# Nanobody swaps against a DUF1849 domain-containing protein

The target was a DUF1849 domain-containing protein from Roseobacteraceae.

Target sequence: MLKTVLSALFILTAQAAAADYATIKSVRATQKGGLWSFTVTISHEDRGWEHFSDAWRVVDKTGKQIAIRELIHPHVDEQPLTRSLSGIDLPDNMKEVGIQVRDTVGGWNPEIKRVPLK

Starting nanobody: QVQLQESGGGLVQAGGSLRLSCTTSGLTVSTINMSWFRQAPGEEREFVGAIAATGGYTDYADSVKGRFTISRDNAKNTFYLQMNSLKTEDTAVYYCAAIRPGQSMAERYIKYWGQGTQVTVSS

Here is the predicted structure of the unmutated complex.
């Protein structure tokens, strides 16, 4: 009985911490003139300069950063937020990339959105 | 050793234009994110606009979009804020601030601030 109560309390605190990551809602990848562009929509409860989504990035299959799009300032009233990054030169044989989003408190969301390159 | 210094402030009539400069030393402007903030008397400091190191992307507060433009000159190690169609509500002390790429952009984590330059817009 006592162990069960402590376990429930422990679970509640862990869930609250995980709820603050910014999330990716959609990604569109397009190619023009041999260069890639990504249009990424994210969602986060931006609270102002104390806690906001401040970047998303393109990563390779190993998780290494290829490119970063900084979101610059809080967007409390503009959520979901859509921004683009262009001019990315990728190897012709690369079949997909990952997209990750960062917030100023939780850091990079460990979930990587895989995006096929057509 | 890192210093940011604003200049170009002054008195201007509504509808007029000013260009602010932020000269940097100890930092290379092509490698940093730079933001302009402003503070009117009795108010909290508010974000005006910024330019990202990577790609030179800009973003602006809604109150200044279409009127203000941020740029940089790598040769002069200087950032600019071009302010057009000025309104009396643009009256404030304007500050530049710098953050290295990849670091948190939260205001309390902004490590480098200028001293500010006064902009006064008269009707």
């Amino acid at each position: 009985m006592l162990k069960t109560v402590l376990s429930a309390l422990f679970i509640l605190t862990a869930q609250a911490a995980a709820a603050d990551y910014a999330t990716i809602k959609s990604v569109r990848a397009t190619q023009k003139g041999g260069l890639w562009s990504f249009t990424v929509t994210i969602s986060h409860e931006d609270r102002g300069w104390e806690h906001f989504s401040d970047a998303w990035r393109v990563v390779d299959k190993t998780g290494k950063q290829i490119a970063i799009r900084e979101l610059i300032h809080p967007h409390v009233d503009e959520q979901p937020l859509t921004r683009s990054l262009s001019g990315i030169d990728l190897p012709d044989n690369m079949k997909e990339v990952g997209i990750q989003v960062r917030d100023t408190v939780g850091g990079w969301n460990p979930e990587i959105k895989r995006v096929p390159l057509k | 050793q890192v210093q940011l210094q604003e200049s170009g402030g002054g008195l201007v009539q509504a509808g007029g234009s000013l260009r602010l400069s932020c000269t940097t030393s100890g930092l290379t402007v092509s490698t940093i994110n730079m933001s302009w903030f402003r503070q009117a008397p009795g108010e909290e400091r508010e974000f005006v606009g910024a330019i990202a190191a990577t790609g030179g992307y800009t973003d602006y507060a809604d109150s200044v979009k279409g009127r203000f433009t941020i740029s940089r000159d790598n040769a002069k190690n200087t950032f600019y804020l071009q302010m057009n169609s000025l309104k009396t509500e643009d009256t404030a002390v304007y500050y530049c601030a710098a953050i290295r790429p990849g670091q948190s952009m939260a205001e309390r984590y902004i490590k480098y601030w200028g001293q500010g330059t006064q902009v006064t817009v008269s009707s």

All structures and binding changes described here were computed predictions, not measurements.

## CDR2 and the target surface around E70 and H73

Trial 1 made the swap A52R in the binder's CDR2 (numbered sequentially along the chain), and the binder bearing it was predicted to fall far short of the starting design, the first incumbent. A52 had rested against target E70. Arginine might have paired with that acid, but the variant could not be placed reliably on the target, suggesting that the long, charged side chain did not fit.

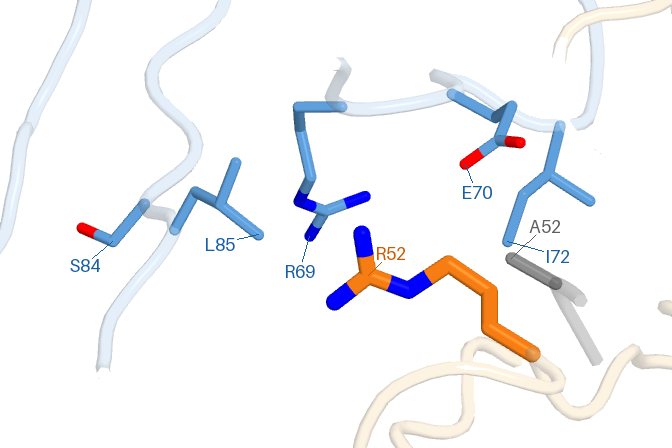
A52R near target R69, E70, I72, S84 and L85, with the old side chain gray, the new one orange and target residues blue. Dashes in these pictures mark polar contacts in a single prediction; some don't hold up in repeat predictions, and the text doesn't count them.

In trial 2, adding D59F to the binder was expected to make binding far weaker. D59 had hydrogen-bonded to target H73 and H75 and formed a salt bridge with target R83. Phenylalanine could supply neither the charge nor those hydrogen bonds, which probably explains why no dependable binding mode emerged.

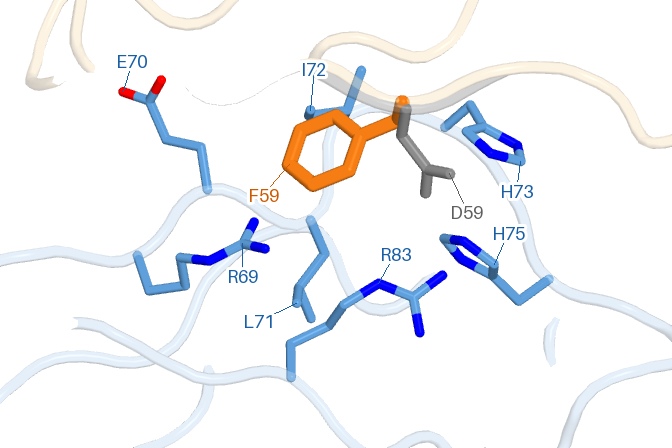
D59F laid onto the incumbent's pose, among target residues including I72, H73, H75 and R83.

T58I, in trial 3, had essentially no effect on predicted binding and was not kept. T58 had only grazed target I72, and isoleucine made no consistent contact, so little appeared to be at stake.

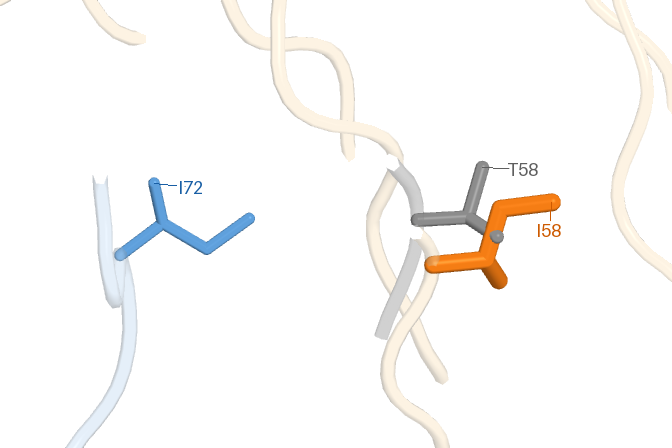
T58I beside target I72.

Trial 4's swap, A52Y, seemed to diminish modelled affinity sharply. The small contact with target E70 gave way to a complex with no well-defined arrangement. Like arginine, the aromatic ring was probably too large for the site.

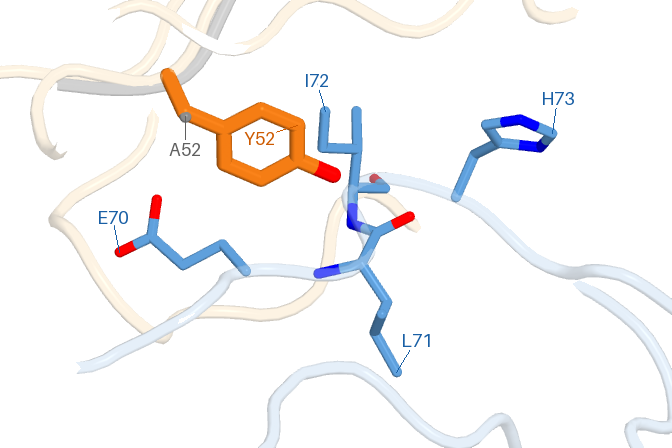
A52Y laid onto the incumbent's pose, with target E70, L71, I72 and H73.

## The loops facing target E70 and R102

As a result of N33L in CDR1, predicted affinity held in trial 5. Leucine traded a hydrogen bond to target E70 for packing against the same residue. The backbones of binder A53 and M105 gained hydrogen bonds to target E70 and D54, respectively, and binder A106 met target T104. These may have offset the loss, but the incumbent stayed.

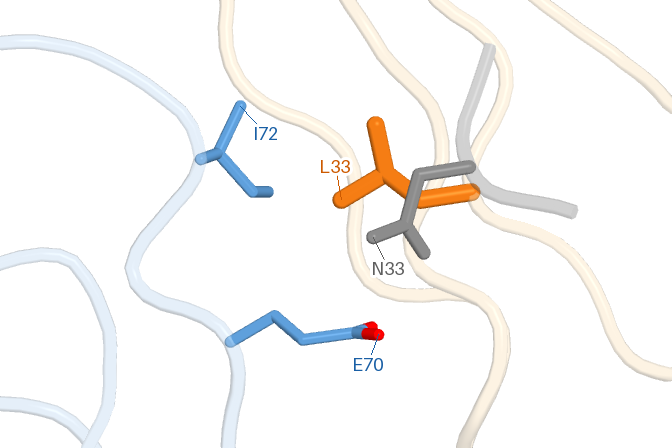
N33L with target E70 and I72.

Relative to the incumbent, T54P and G102L together made the computed interaction neither stronger nor weaker in trial 6. Proline packed against target I68 and E70, where threonine had only brushed I68. Binder position 102 exchanged a backbone hydrogen bond to target R102 for packing against target T104. The binder shifted, and its M105 reached target V105. Gains and losses may have cancelled, and neither swap was kept.

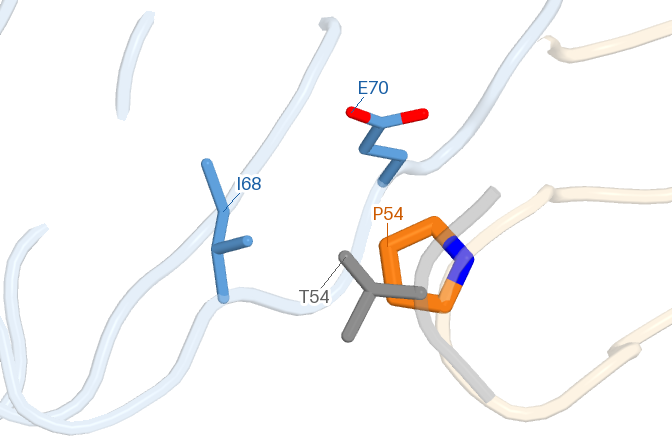
T54P with target I68 and E70.

## The CDR3 flank near target W49, D54 and T104

In trial 7, the binder bearing I110F was predicted to outperform the incumbent and replaced it. Neither side chain touched the target consistently. However, the backbone of binder G102 gained a hydrogen bond to target E70, and binder A106 settled against target W49. The ring may have acted indirectly, by changing how CDR3 sat.

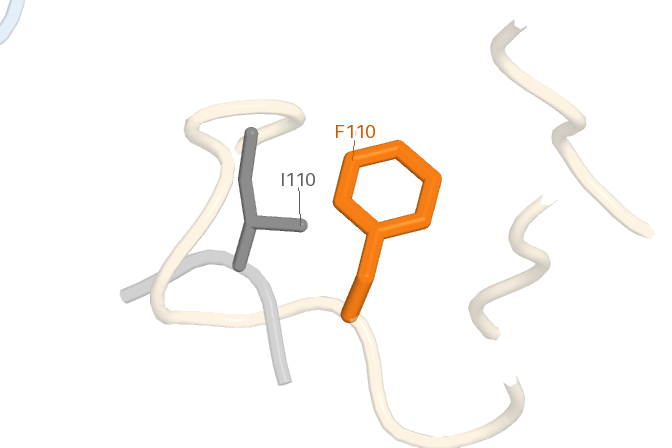
I110F, with no target residue close enough to draw.

Adding Y109R in trial 8 was expected to make binding weaker. Tyrosine had lightly touched target T104, whereas arginine found no lasting partner. Binder F47, M105 and A106 lost their packing against target I72, E70 and F52, respectively, and new contacts elsewhere with target W49 and I72 apparently did not compensate. The tyrosine may have helped support the loop, and it was retained.

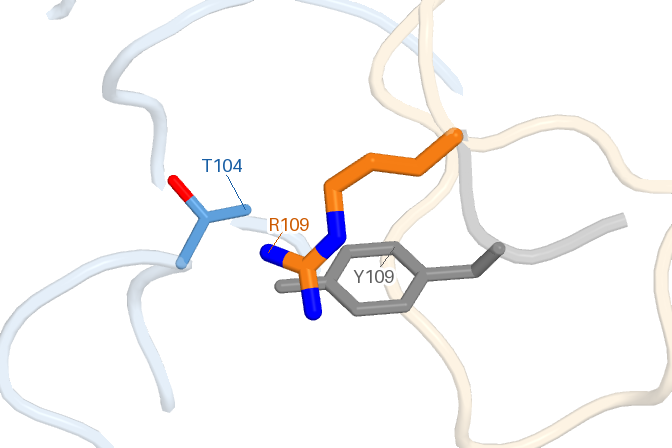
Y109R near target T104.

Trial 9 combined S104Q with Y109R, which weakened predicted binding. Binder S104's hydrogen bond to target D54 disappeared, and neither new side chain engaged the target. The binder shifted, gaining some packing but losing contacts that included those from its A52 and G102 to target E70. Because Y109R had been unfavorable alone, the effect of S104Q remained unclear. Both were dropped.

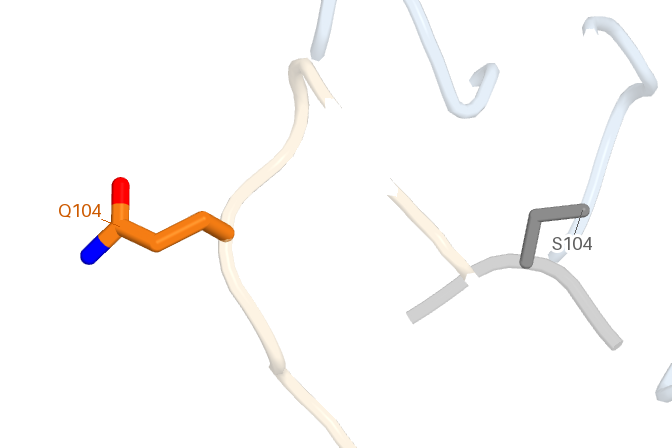
S104Q, with the old binder laid onto the new pose and no target residue close enough to draw.

## The target strands bearing R69, E70 and R102

In trial 10, A52L with I99N seemed to enhance modelled affinity greatly, and both entered the incumbent. Where alanine had reached only target E70, leucine packed against R69, E70 and I72, and binder Y57 gained a hydrogen bond to the backbone of target S84. Binder position 99 made no persistent contact before or after. Leucine plausibly covered the isoleucine and the carbon stems of the two charged residues without overcrowding them, but the trial did not separate the two swaps.

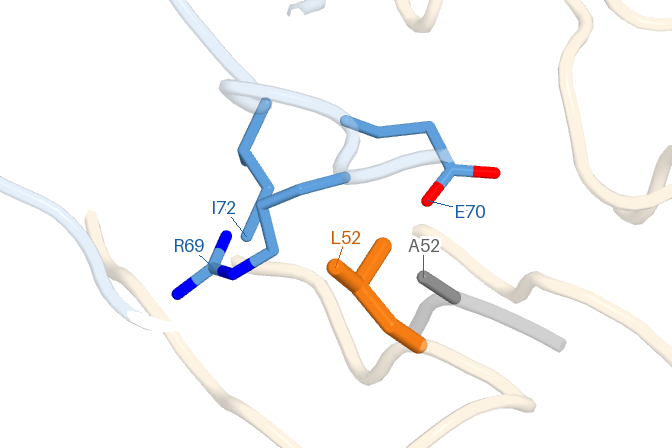
A52L with target R69, E70 and I72.

As a result of Q103E in trial 11, predicted affinity increased, and the swap was carried forward. Both side chains only skimmed target E70 and R102, while binder S104 gained packing against target D54. Attraction between the new acid and target R102 may have helped, but no salt bridge appeared, and the contacts did not fully explain the gain.

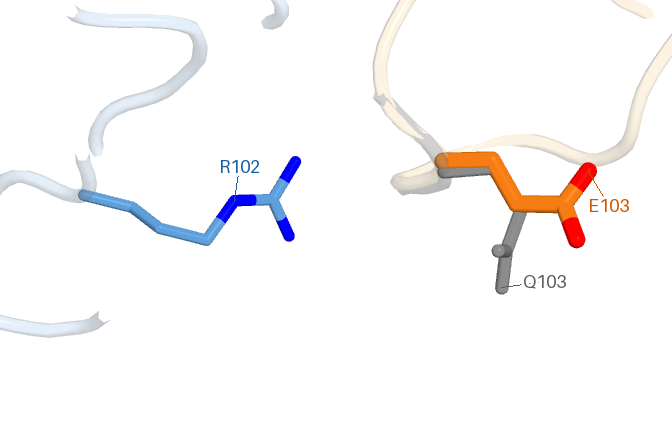
Q103E near target R102.

Relative to the incumbent, Y57R made the computed interaction far weaker in trial 12. Tyrosine had lain across target R69, S84 and L85 and hydrogen-bonded to the backbone of S86. Arginine kept only the R69 contact, bringing two positive charges together. Binder D59 also lost its salt bridge to target R83. Repulsion and lost packing probably outweighed new hydrogen bonds from binder R108 and Y109, and the swap was discarded.

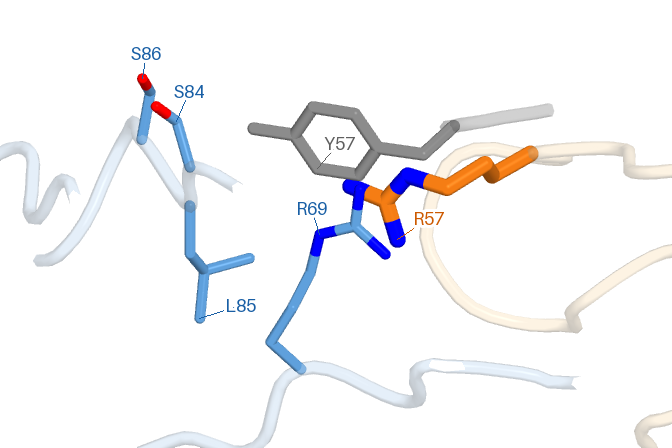
Y57R with target R69, S84, L85 and S86.

## The aromatic patch at target W49 and F52

In trial 13, the binder bearing A106G was predicted to underperform the incumbent. Alanine had nestled against target W49 and F52, whereas glycine merely brushed T104. Binder R108 also lost its hydrogen bond to the backbone of target W49. Removing the methyl group likely cost hydrophobic contact and may have loosened the loop, so alanine stayed.

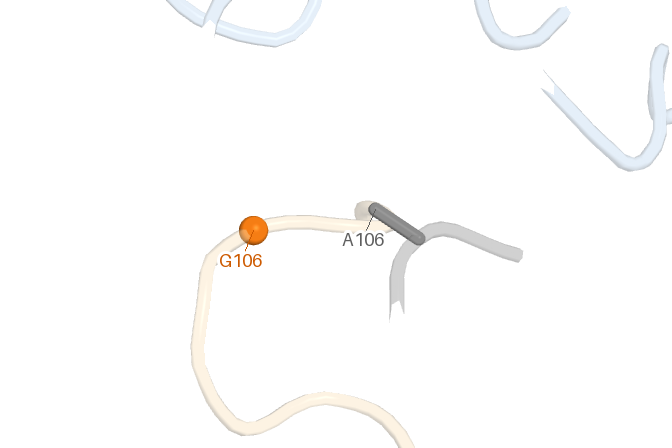
A106G, with the old binder laid onto the new pose and no target residue close enough to draw.

## Side chains over target E70 and I72

Adding L52V in trial 14 was expected to leave binding about the same, and leucine was retained. Valine kept the packing against target E70 and I72 but no longer reached R69. That extra reach therefore appeared dispensable, with either branched aliphatic side chain suiting the site.

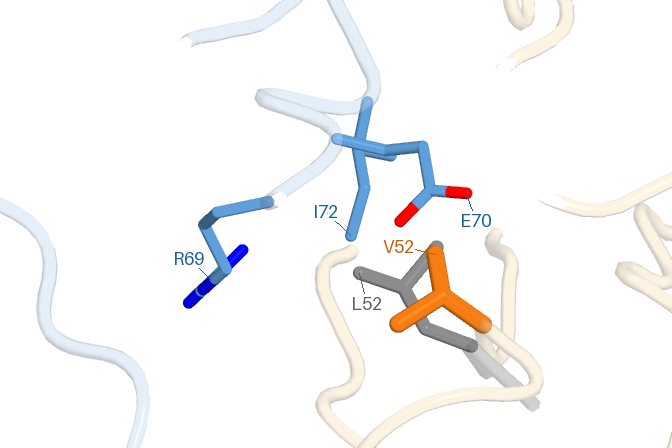
L52V with target R69, E70 and I72.

N33Y, in trial 15, severely weakened predicted binding and was not kept. Asparagine's hydrogen bond to target E70 gave way to a glancing contact. Binder M105 gained packing against E70, but binder S104 and A106 lost theirs against target D54 and W49. Since leucine had been tolerated here in the starting design, the ring's bulk was a likelier cause than the missing hydrogen bond alone.

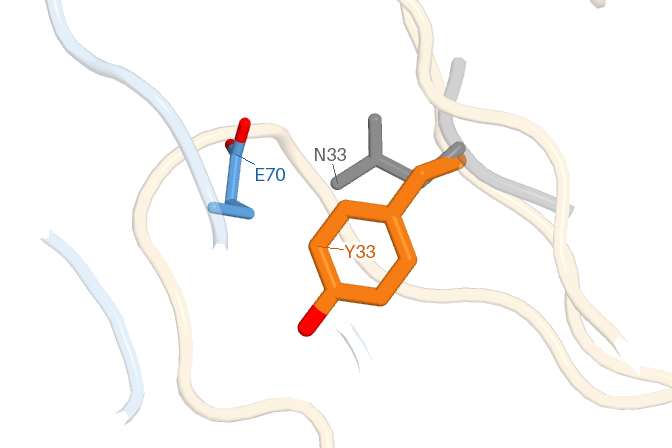
N33Y beside target E70.

## The whole interface

The best design carried A52L, I99N, Q103E and I110F. It was predicted to bind far better than the starting nanobody, with a confidently modelled interface.

Final nanobody: QVQLQESGGGLVQAGGSLRLSCTTSGLTVSTINMSWFRQAPGEEREFVGAILATGGYTDYADSVKGRFTISRDNAKNTFYLQMNSLKTEDTAVYYCAANRPGESMAERYFKYWGQGTQVTVSS

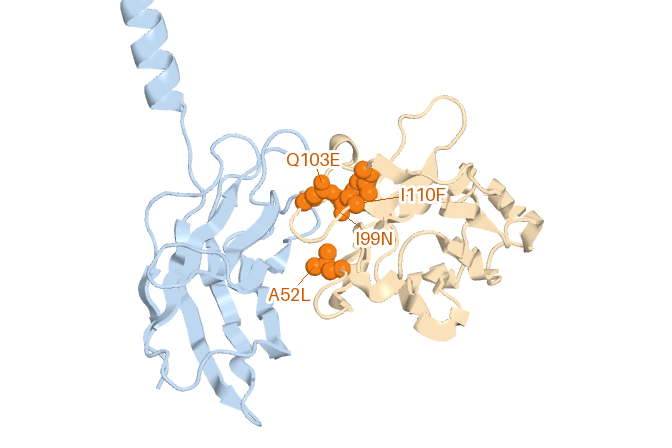
The final complex, with the target pale blue, the binder pale orange and the side chains that differ from the start as orange spheres.

The predictions favored a binder that covered target R69, E70 and I72 with moderately sized side chains. That meant leucine or valine at binder position 52, both tested only alongside N99, and asparagine at 33, where leucine was also tolerated. On either side, they favored binder Y57 for aromatic packing and a hydrogen bond to the target backbone, and an acidic D59 facing target H73 and R83. Binder F47 and M105, never varied, added hydrophobic contact with target I72.

In CDR3, the favored arrangement set binder A106's methyl group against target W49 and F52. Hydrogen bonds ran from binder G102's backbone to target E70 and R102, from binder S104 to target D54, and from binder R108 to the backbone of target W49. Binder E103, Y109 and F110 were preferred despite little direct contact. The predictions disfavored arginine or tyrosine at binder position 52, tyrosine at 33, phenylalanine at 59, arginine at 57 or 109, and glycine at 106.